# Editing an antibody Fv against a FeS cluster biogenesis protein

The target was a FeS cluster biogenesis domain-containing protein from Paenibacillaceae.

Target sequence: MKLVIEPDAARWYKQELGLVEGDQLRVFVRLGGCGSVQPGLSLGIMKDESRSPGLREVAEGLVFFMEEDQLWYLDGKELHLIYDALEQEAVLEVRG

Starting Fv, numbered sequentially along each chain: VH: QITLKESGPTLVKPTQTLTLTCTFSGFSLDSPGSGVSWIRQPPGKALEWLASIWSNDFKRYNPSLKSRLTVTKDTSKNQVVLTMTNMDPVDTATYYCAREENGVFKYWGQGTLVTVSS VL: DIQMTQSPSSLSTSVGDRVTITCRASQDELHFVAWYQQKPGKAPKLLIYDATILKSGVASRFSGSGSGTDFTFTISSLQPEDVATYFCQQSWIAPYTFGQGTKLEIK

Backbone model:
Amino acid sequence: MKLVIEPDAARWYKQELGLVEGDQLRVFVRLGGCGSVQPGLSLGIMKDESRSPGLREVAEGLVFFMEEDQLWYLDGKELHLIYDALEQEAVLEVRG
Amino acid sequence: QITLKESGPTLVKPTQTLTLTCTFSGFSLDSPGSGVSWIRQPPGKALEWLASIWSNDFKRYNPSLKSRLTVTKDTSKNQVVLTMTNMDPVDTATYYCAREENGVFKYWGQGTLVTVSS
Amino acid sequence: DIQMTQSPSSLSTSVGDRVTITCRASQDELHFVAWYQQKPGKAPKLLIYDATILKSGVASRFSGSGSGTDFTFTISSLQPEDVATYFCQQSWIAPYTFGQGTKLEIK
């Protein structure tokens, strides 16, 4: 399982949230929507600082991470952050 | 172009069951991460989320109305159906279907006013 | 359930003025709030999601801020076409809940 970040998606977050080099983005499990992996759960992204990261990837000077205690959500799959040019926003996709 | 449209009766009597259909285009409920939700708005009042359904057939209901609500889908027809039992005059509202992503309602139908009256 | 309390309930101001609408959650640690515009007889339109992100195609005079319990929606320079009712919605945890709305008018 790994975290894959497209440069265009990282740039989108950098611009939209006004981030600077070294800022951290938490990928986290939430009780809202429904993603493709676990019924009734989905993933969110927000600016935050890591405490015990299990997955970590640097893109466009930003640190994207998912905490160790939430990795169960991925069920061994890959998490991709991609830029959706049609919707003009970054989106999370689970692949694998 | 994503569009949604509600259809069904505009007048029902108290105790009857309301059935509304949402027909949508520009996306499919075969795709993960997207859902269709039902939201209602009584005249002059706040919006109230009712139910959501996703491509994996996971369903989520407003707990205050759960015993009265059923949501189903027909992926081949790009339709979602809401059923609400035991209608009462307080259920008079405009009913909307919307595309939901992560708790956000990004695209809405025009809505259909349903009046519950004797 | 998380209740969203919006203020003011109505607001009348002039073209070009800065408009501020607030929304308070009954529960702390919210991070995701959406803001919708609704014109009479029309469905709501999403303007802002995740508290601060402007939906594609929405005018840059609209903005959002806040976290925790207090969220703010701002129109930097009111335009005639902005006359509408505005709603906040917590998108953090189901059941999703909406504020009662703020009716915005021009003097």
């Amino acid at each position: 399982m790994k975290l894959v970040i497209e440069p265009d998606a990282a740039r989108w977050y950098k611009q939209e949230l006004g981030l600077v080099e070294g800022d951290q983005l938490r990928v986290f499990v939430r009780l809202g929507g429904c993603g493709s992996v676990q019924p009734g759960l989905s993933l969110g992204i927000m600016k935050d600082e890591s405490r015990s990261p299990g997955l970590r990837e640097v893109a466009e000077g930003l640190v994207f991470f998912m905490e160790e205690d939430q990795l169960w959500y991925l069920d061994g799959k890959e998490l991709h952050l991609i830029y959706d040019a049609l919707e003009q926003e970054a989106v999370l996709e689970v692949r694998g | 172009q994503i569009t949604l449209k509600e259809s069904g009766p505009t007048l029902v009597k108290p105790t009857q069951t309301l059935t509304l259909t949402c027909t949508f285009s520009g996306f499919s409920l075969d795709s993960p991460g997207s859902g269709v939700s039902w939201i209602r708005q009584p005249p002059g009042k706040a919006l109230e989320w009712l139910a959501s359904i996703w491509s994996n057939d996971f369903k989520r209901y407003n707990p205050s109305l759960k015993s009265r609500l059923t949501v189903t889908k027909d992926t081949s027809k790009n339709q979602v159906v809401l059923t609400m039992t035991n209608m009462d005059p307080v259920d008079t509202a405009t009913y909307y279907c919307a595309r939901e992503e992560n708790g956000v309602f990004k695209y809405w139908g025009q809505g259909t006013l349903v009046t519950v009256s004797s | 359930d998380i209740q969203m309390t919006q203020s003011p309930s109505s607001l009348s101001t002039s073209v070009g003025d800065r408009v501020t609408i607030t929304c308070r959650a009954s529960q702390d640690e919210l991070h995701f709030v959406a803001w919708y515009q609704q014109k009479p007889g029309k469905a709501p339109k999403l303007l802002i999601y995740d508290a601060t992100i402007l939906k594609s195609g929405v005018a840059s005079r609209f903005s959002g801020s806040g976290s925790g319990t207090d969220f703010t929606f701002t129109i930097s320079s009111l335009q005639p076409e902005d006359v509408a009712t505005y709603f906040c919605q917590q998108s953090w945890i189901a059941p999703y809940t909406f504020g009662q709305g703020t009716k915005l008018e021009i003097k």

Every structure and binding outcome here was computed rather than measured.

## Trial 1: VH W54Y

The predicted binding call for VH W54Y was a gain. In CDR-H2, the tryptophan had rested against the target's loop residues G33 and C34, and the tyrosine did the same. A smaller aromatic ring may have fitted this glycine-rich loop more comfortably, but the unchanged contacts did not explain the improvement. This variant became the current lead.

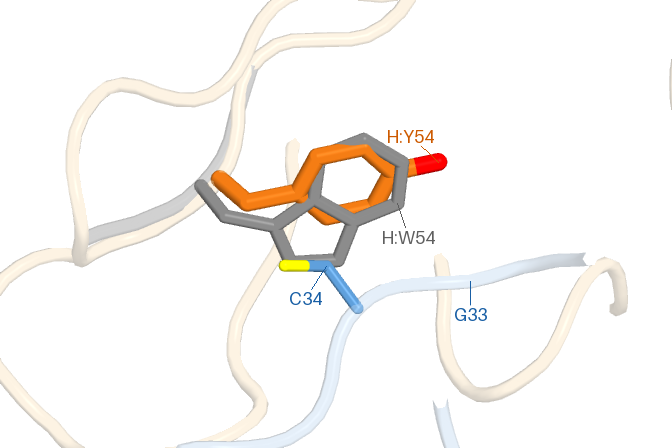
VH W54Y, with the old side chain in gray, the new one in orange and target G33 and C34 in blue. In every panel, a dashed line is a polar contact in that particular model; the discussion ignores those that don't recur across predictions.

## Trial 2: VL I93V

Engineered into the current lead, VL I93V was predicted to preserve binding. The CDR-L3 isoleucine had leaned on target L31, which the shorter valine only grazed. Elsewhere, VL I53 picked up contact with target L17. Either these small hydrophobic changes balanced out or neither mattered much. The edit was not kept.

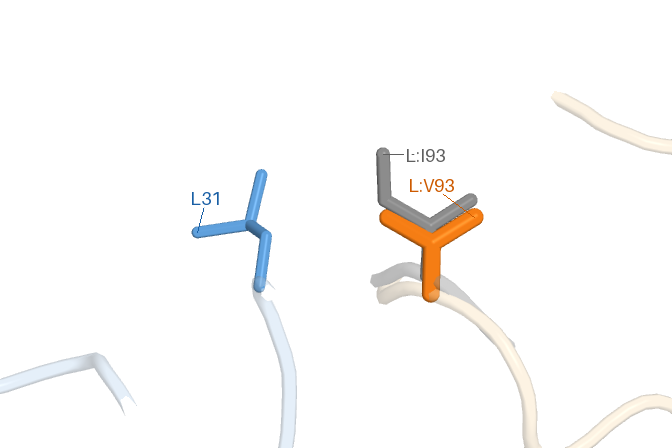
VL I93V beside target L31.

## Trial 3: VL F32A

In this model, VL F32A appeared to leave the Fv worse at binding the target. The CDR-L1 phenylalanine had lain against the target's strand residues F28 and R30, whereas alanine made no lasting contact. An aromatic ring suits both another ring and the flat end of an arginine, and losing that surface probably outweighed a new contact between VL Y96 and target G32. The phenylalanine stayed.

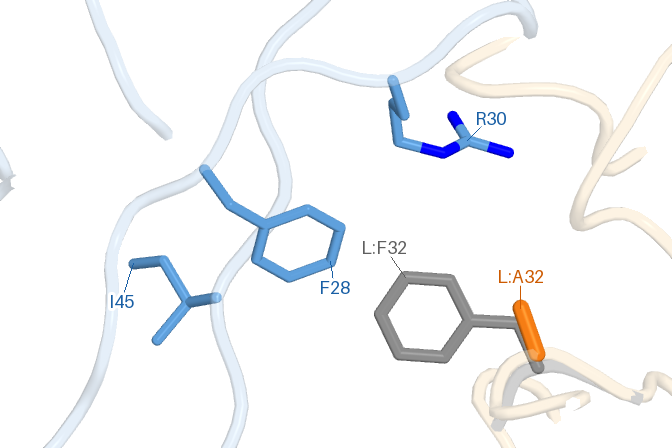
VL F32A with target F28, R30 and I45.

## Trial 4: VH R60N

The prediction flagged VH R60N as probably binding far more loosely than the current lead. From CDR-H2, arginine had touched target G32 and hydrogen-bonded to the backbone of target G33 and G40. Glycines leave their backbone accessible to a long hydrogen-bond donor, and asparagine was apparently too short to reach it.

The effects spread: VH P32 lost target S36, VH F58 lost target C34, and VL W92 lost its backbone hydrogen bond to target R30. New contacts from VH N56, VH R99 and VL I53 did not compensate, and the edit was dropped.

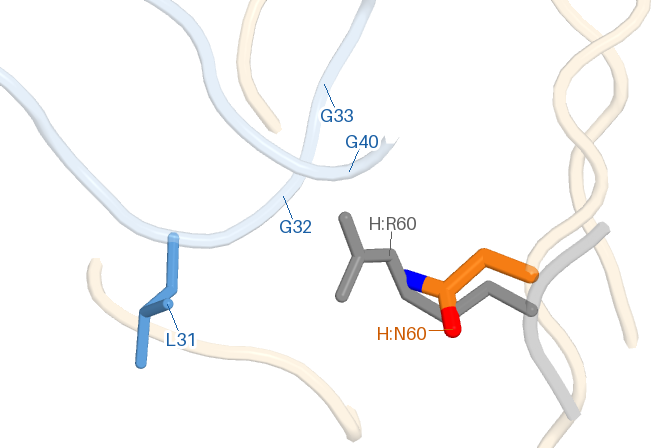
VH R60N with target L31, G32, G33 and G40.

## Trial 5: VH E101R

After VH E101R, the Fv was expected to bind more tightly. The CDR-H3 glutamate had sat close to another negative charge, target E89. Arginine instead formed salt bridges with target D84 and E89 and lay against target E87 and V91. Turning repulsion into attraction at this acidic patch was the likely benefit.

VH Y107 gave up its hydrogen bond to target E87, while VH R99 gained a salt bridge there. VH I2 also met target L86, and VH N56 bonded to the backbone of target G35. The edit joined VH W54Y in the current lead.

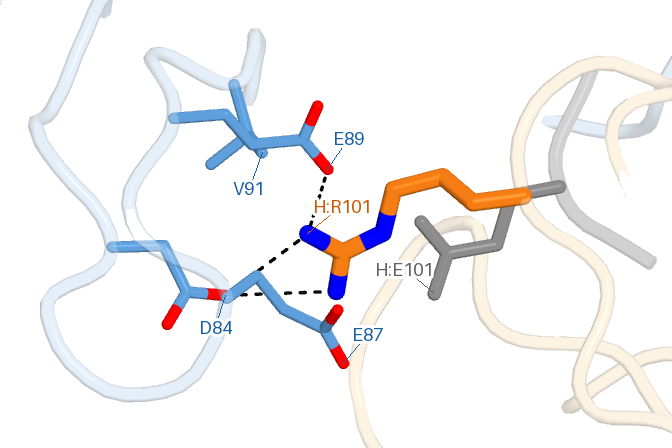
VH E101R among target D84, E87, E89 and V91.

## Trial 6: VH K106H

Next to the current lead, the VH K106H variant was predicted to bind worse. This CDR-H3 lysine had made salt bridges with target E87 and E89, but histidine only brushed the latter. Being shorter and mostly uncharged at neutral pH, it was probably a poor partner for the acidic loop. VL W92 and I93 also lost packing against target R30 and L31, respectively, although some contacts formed elsewhere. The lysine was retained.

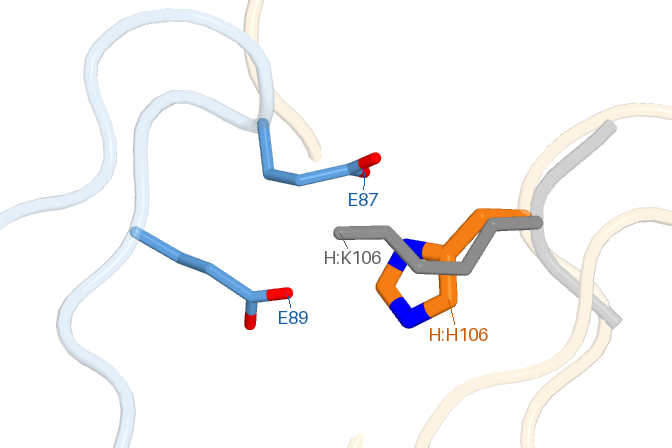
VH K106H with target E87 and E89.

## Trial 7: VL Y96N

For VL Y96N, the computed verdict was a loss of binding. The CDR-L3 tyrosine had hydrogen-bonded to the backbone of target G33. Asparagine found no stable partner on the target, and the backbone bond from VL W92 to target R30 disappeared too. Both side chains can form hydrogen bonds, so the difference plausibly lay in reach. The current lead was unchanged.

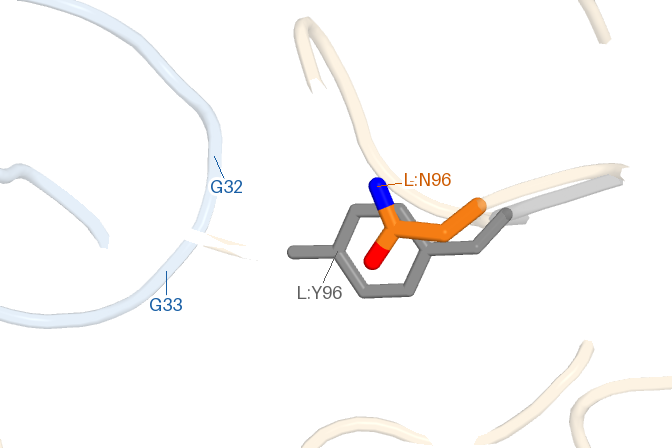
VL Y96N near target G32 and G33.

## Trial 8: VH R101N

Built into the current lead, VH R101N loosened predicted binding. Asparagine kept neither arginine's salt bridges to target D84 and E89 nor its packing against target E87 and V91. VH Y107 regained its hydrogen bond to target E87, while VH N56 lost its bond to target G35. Together with trial 5, this suggested that arginine contributed an attraction of its own, beyond removing an unfavorable glutamate. Arginine stayed.

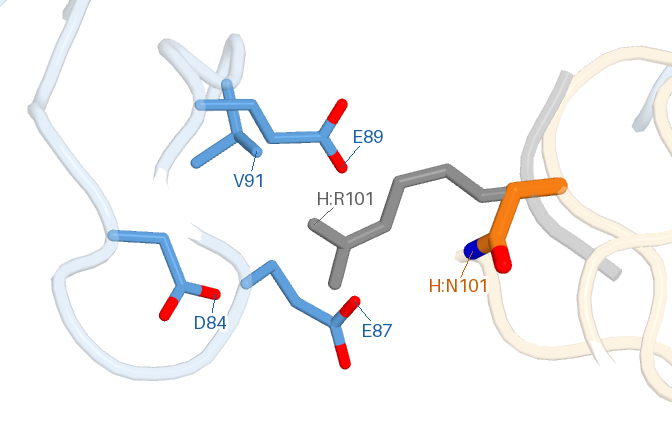
VH R101N with target D84, E87, E89 and V91.

## Trial 9: VL E29I

As modelled, VL E29I seemed to make the Fv a better binder. Neither glutamate nor isoleucine at this CDR-L1 position engaged the target consistently, so the contacts offered no explanation. Removing a negative charge may have helped against an acidic target, or isoleucine may have steadied the binder's loop, but both ideas were conjecture. The edit was carried forward with VH W54Y+E101R.

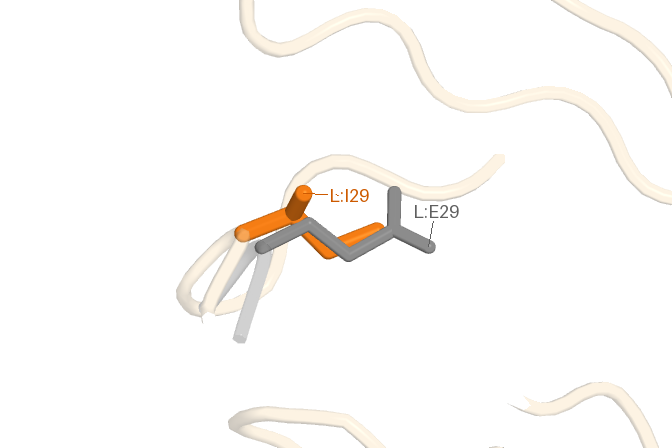
VL E29I, with no target residue close enough to be drawn.

## Trial 10: VH G26E

VH G26E was flagged as probably indistinguishable from the current lead in predicted binding. Glycine in CDR-H1 had only skimmed target L86, and glutamate did no more. The position seemed too peripheral for the added size and charge to matter. The edit was set aside.

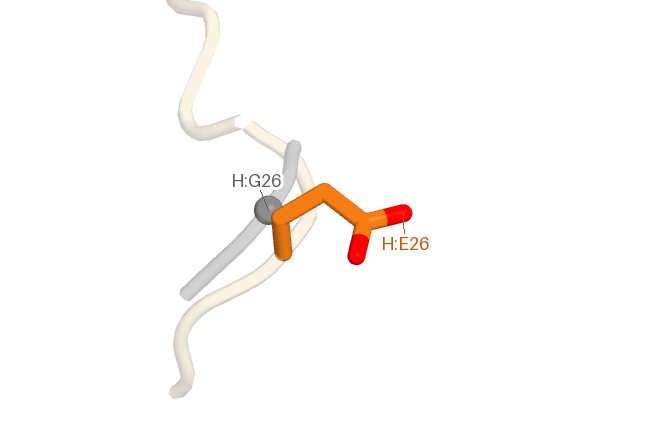
The site of VH G26E, with no target residue near enough to show.

## Trial 11: VL S91G

Following VL S91G, the Fv was expected to bind much as before. This CDR-L3 residue hydrogen-bonded to target R30 through its own backbone, which presumably explained why glycine could stand in for serine. VL I93 lost its contact with target L31 at no evident cost. The current lead kept its serine.

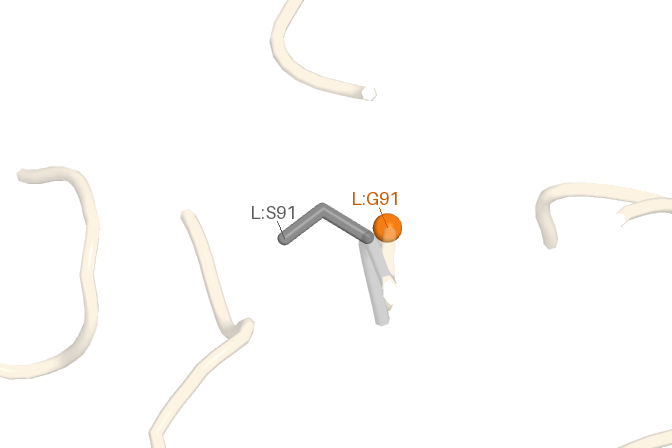
A close-up of VL S91G, with no target residue in drawing range.

## Trial 12: VL H31F

Compared with the current lead, the VL H31F variant bound about equally well in the model. The CDR-L1 histidine had made glancing contact with the target's strand residues I45 and M46, while phenylalanine settled against M46. An aromatic ring is a reasonable partner for methionine, but the fuller contact brought no clear advantage, and the edit was not adopted.

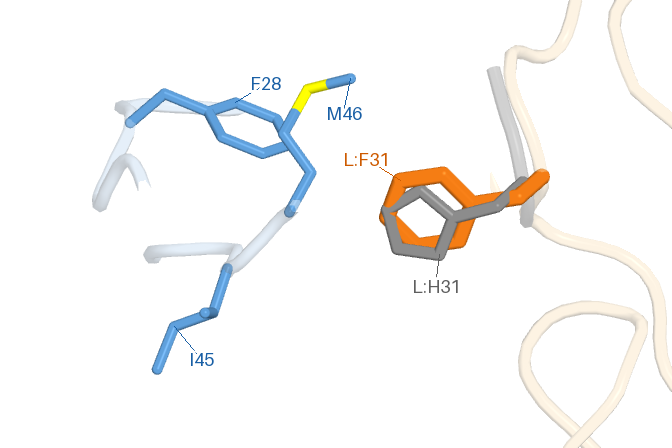
VL H31F with target F28, I45 and M46.

## Trial 13: VH G33A

The computed binding call for VH G33A was no change. In CDR-H1, glycine had lightly touched target C34, and alanine added an equally faint contact with target V91. There appeared to be room for a methyl group but little for it to grip. The glycine remained.

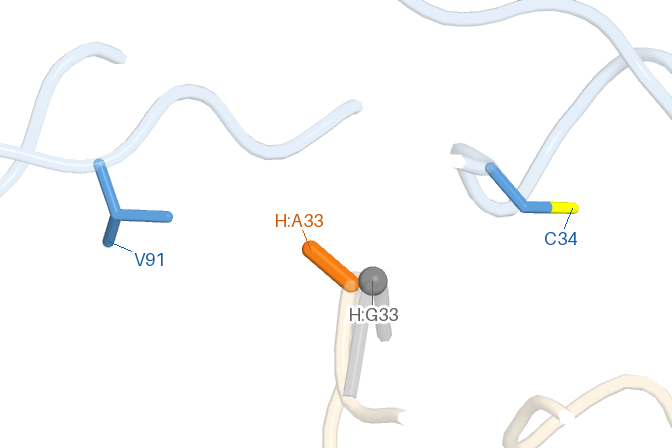
VH G33A near target C34 and V91.

## Trial 14: VL Y49F

Introduced into the current lead, VL Y49F left predicted binding about the same. Removing the hydroxyl from this framework tyrosine ended its hydrogen bond to target E89, and the ring instead rested against W12 in a target helix. The new packing may have offset the loss, or the bond may have added little to a glutamate already paired with CDR-H3. The edit was not carried forward.

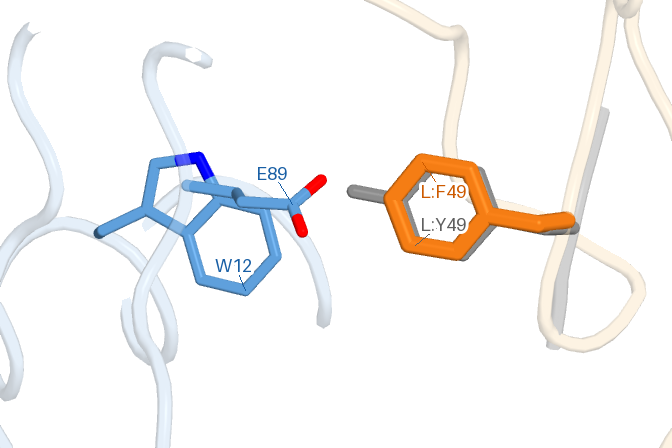
VL Y49F with target W12 and E89.

## Trial 15: VH Y54R

In the model, VH Y54R appeared to leave the Fv a poorer binder. Tyrosine had covered target G33 and C34, whereas arginine retained only C34. VH K106 made extra contacts with target E87 and E89, without making up the difference. Since tyrosine had also outranked tryptophan, this spot seemed to favor a flat, uncharged ring of moderate size. The tyrosine was kept.

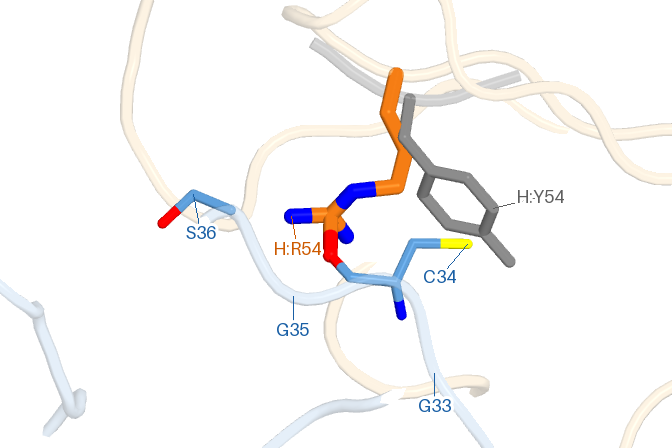
VH Y54R alongside target G33, C34, G35 and S36.

## Trial 16: VL F32R

The prediction marked VL F32R as probably a much looser binder than the current lead. The edit removed the ring that had rested on target F28 and R30 and placed a positive charge beside that same arginine. VH R60 and VL W92 also lost hydrogen bonds to the backbone of target L31 and G32, respectively. Repulsion on top of lost packing could explain why this setback was larger than the one with alanine. The edit was rejected.

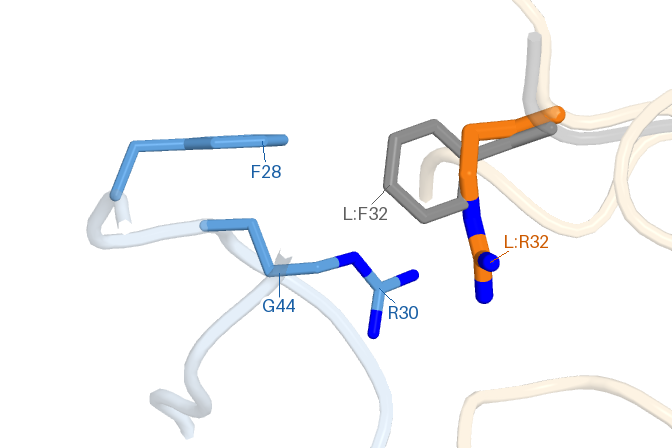
VL F32R with target F28, R30 and G44.

## The best design: VH W54Y+E101R with VL E29I

The best design overall was the variant from trial 9. It was predicted to bind far better than the start, and its interface was modelled with confidence.

Final sequences: VH: QITLKESGPTLVKPTQTLTLTCTFSGFSLDSPGSGVSWIRQPPGKALEWLASIYSNDFKRYNPSLKSRLTVTKDTSKNQVVLTMTNMDPVDTATYYCARERNGVFKYWGQGTLVTVSS VL: DIQMTQSPSSLSTSVGDRVTITCRASQDILHFVAWYQQKPGKAPKLLIYDATILKSGVASRFSGSGSGTDFTFTISSLQPEDVATYFCQQSWIAPYTFGQGTKLEIK

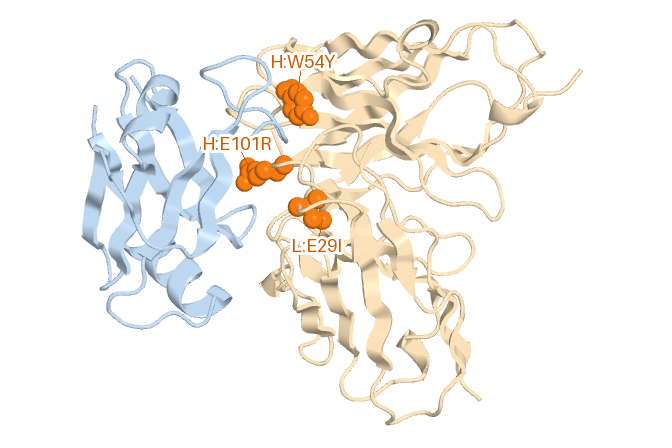
The final complex, with the target in pale blue, the binder in pale orange and the side chains changed by VH W54Y+E101R and VL E29I as orange spheres.

## What this target wants from a binder

At the target's acidic patch of D84, E87 and E89, the predictions favored long, positively charged side chains. VH R101 and K106 supplied salt bridges there, supported by VH R99. Glutamate or asparagine at VH 101 and histidine at VH 106 all fared worse.

Along the target's glycine-rich loop, they favored backbone hydrogen bonds from far-reaching side chains, VH R60 and VL Y96, together with aromatic packing. Tyrosine was the best residue tried at VH 54, and VH F58, which was never varied, lay against the same loop. At target F28 and R30, phenylalanine at VL 32 was preferred to either a small or a positive residue.

Isoleucine was favored over glutamate at VL 29 for reasons the contacts did not reveal, while the edits at VH 26 and 33 and at VL 31, 49, 91 and 93 made little difference. The predictions argued against shortening the side chains that reached the target's backbone, especially VH R60, and against pairing like charges, whether a glutamate near target E89 or an arginine near target R30.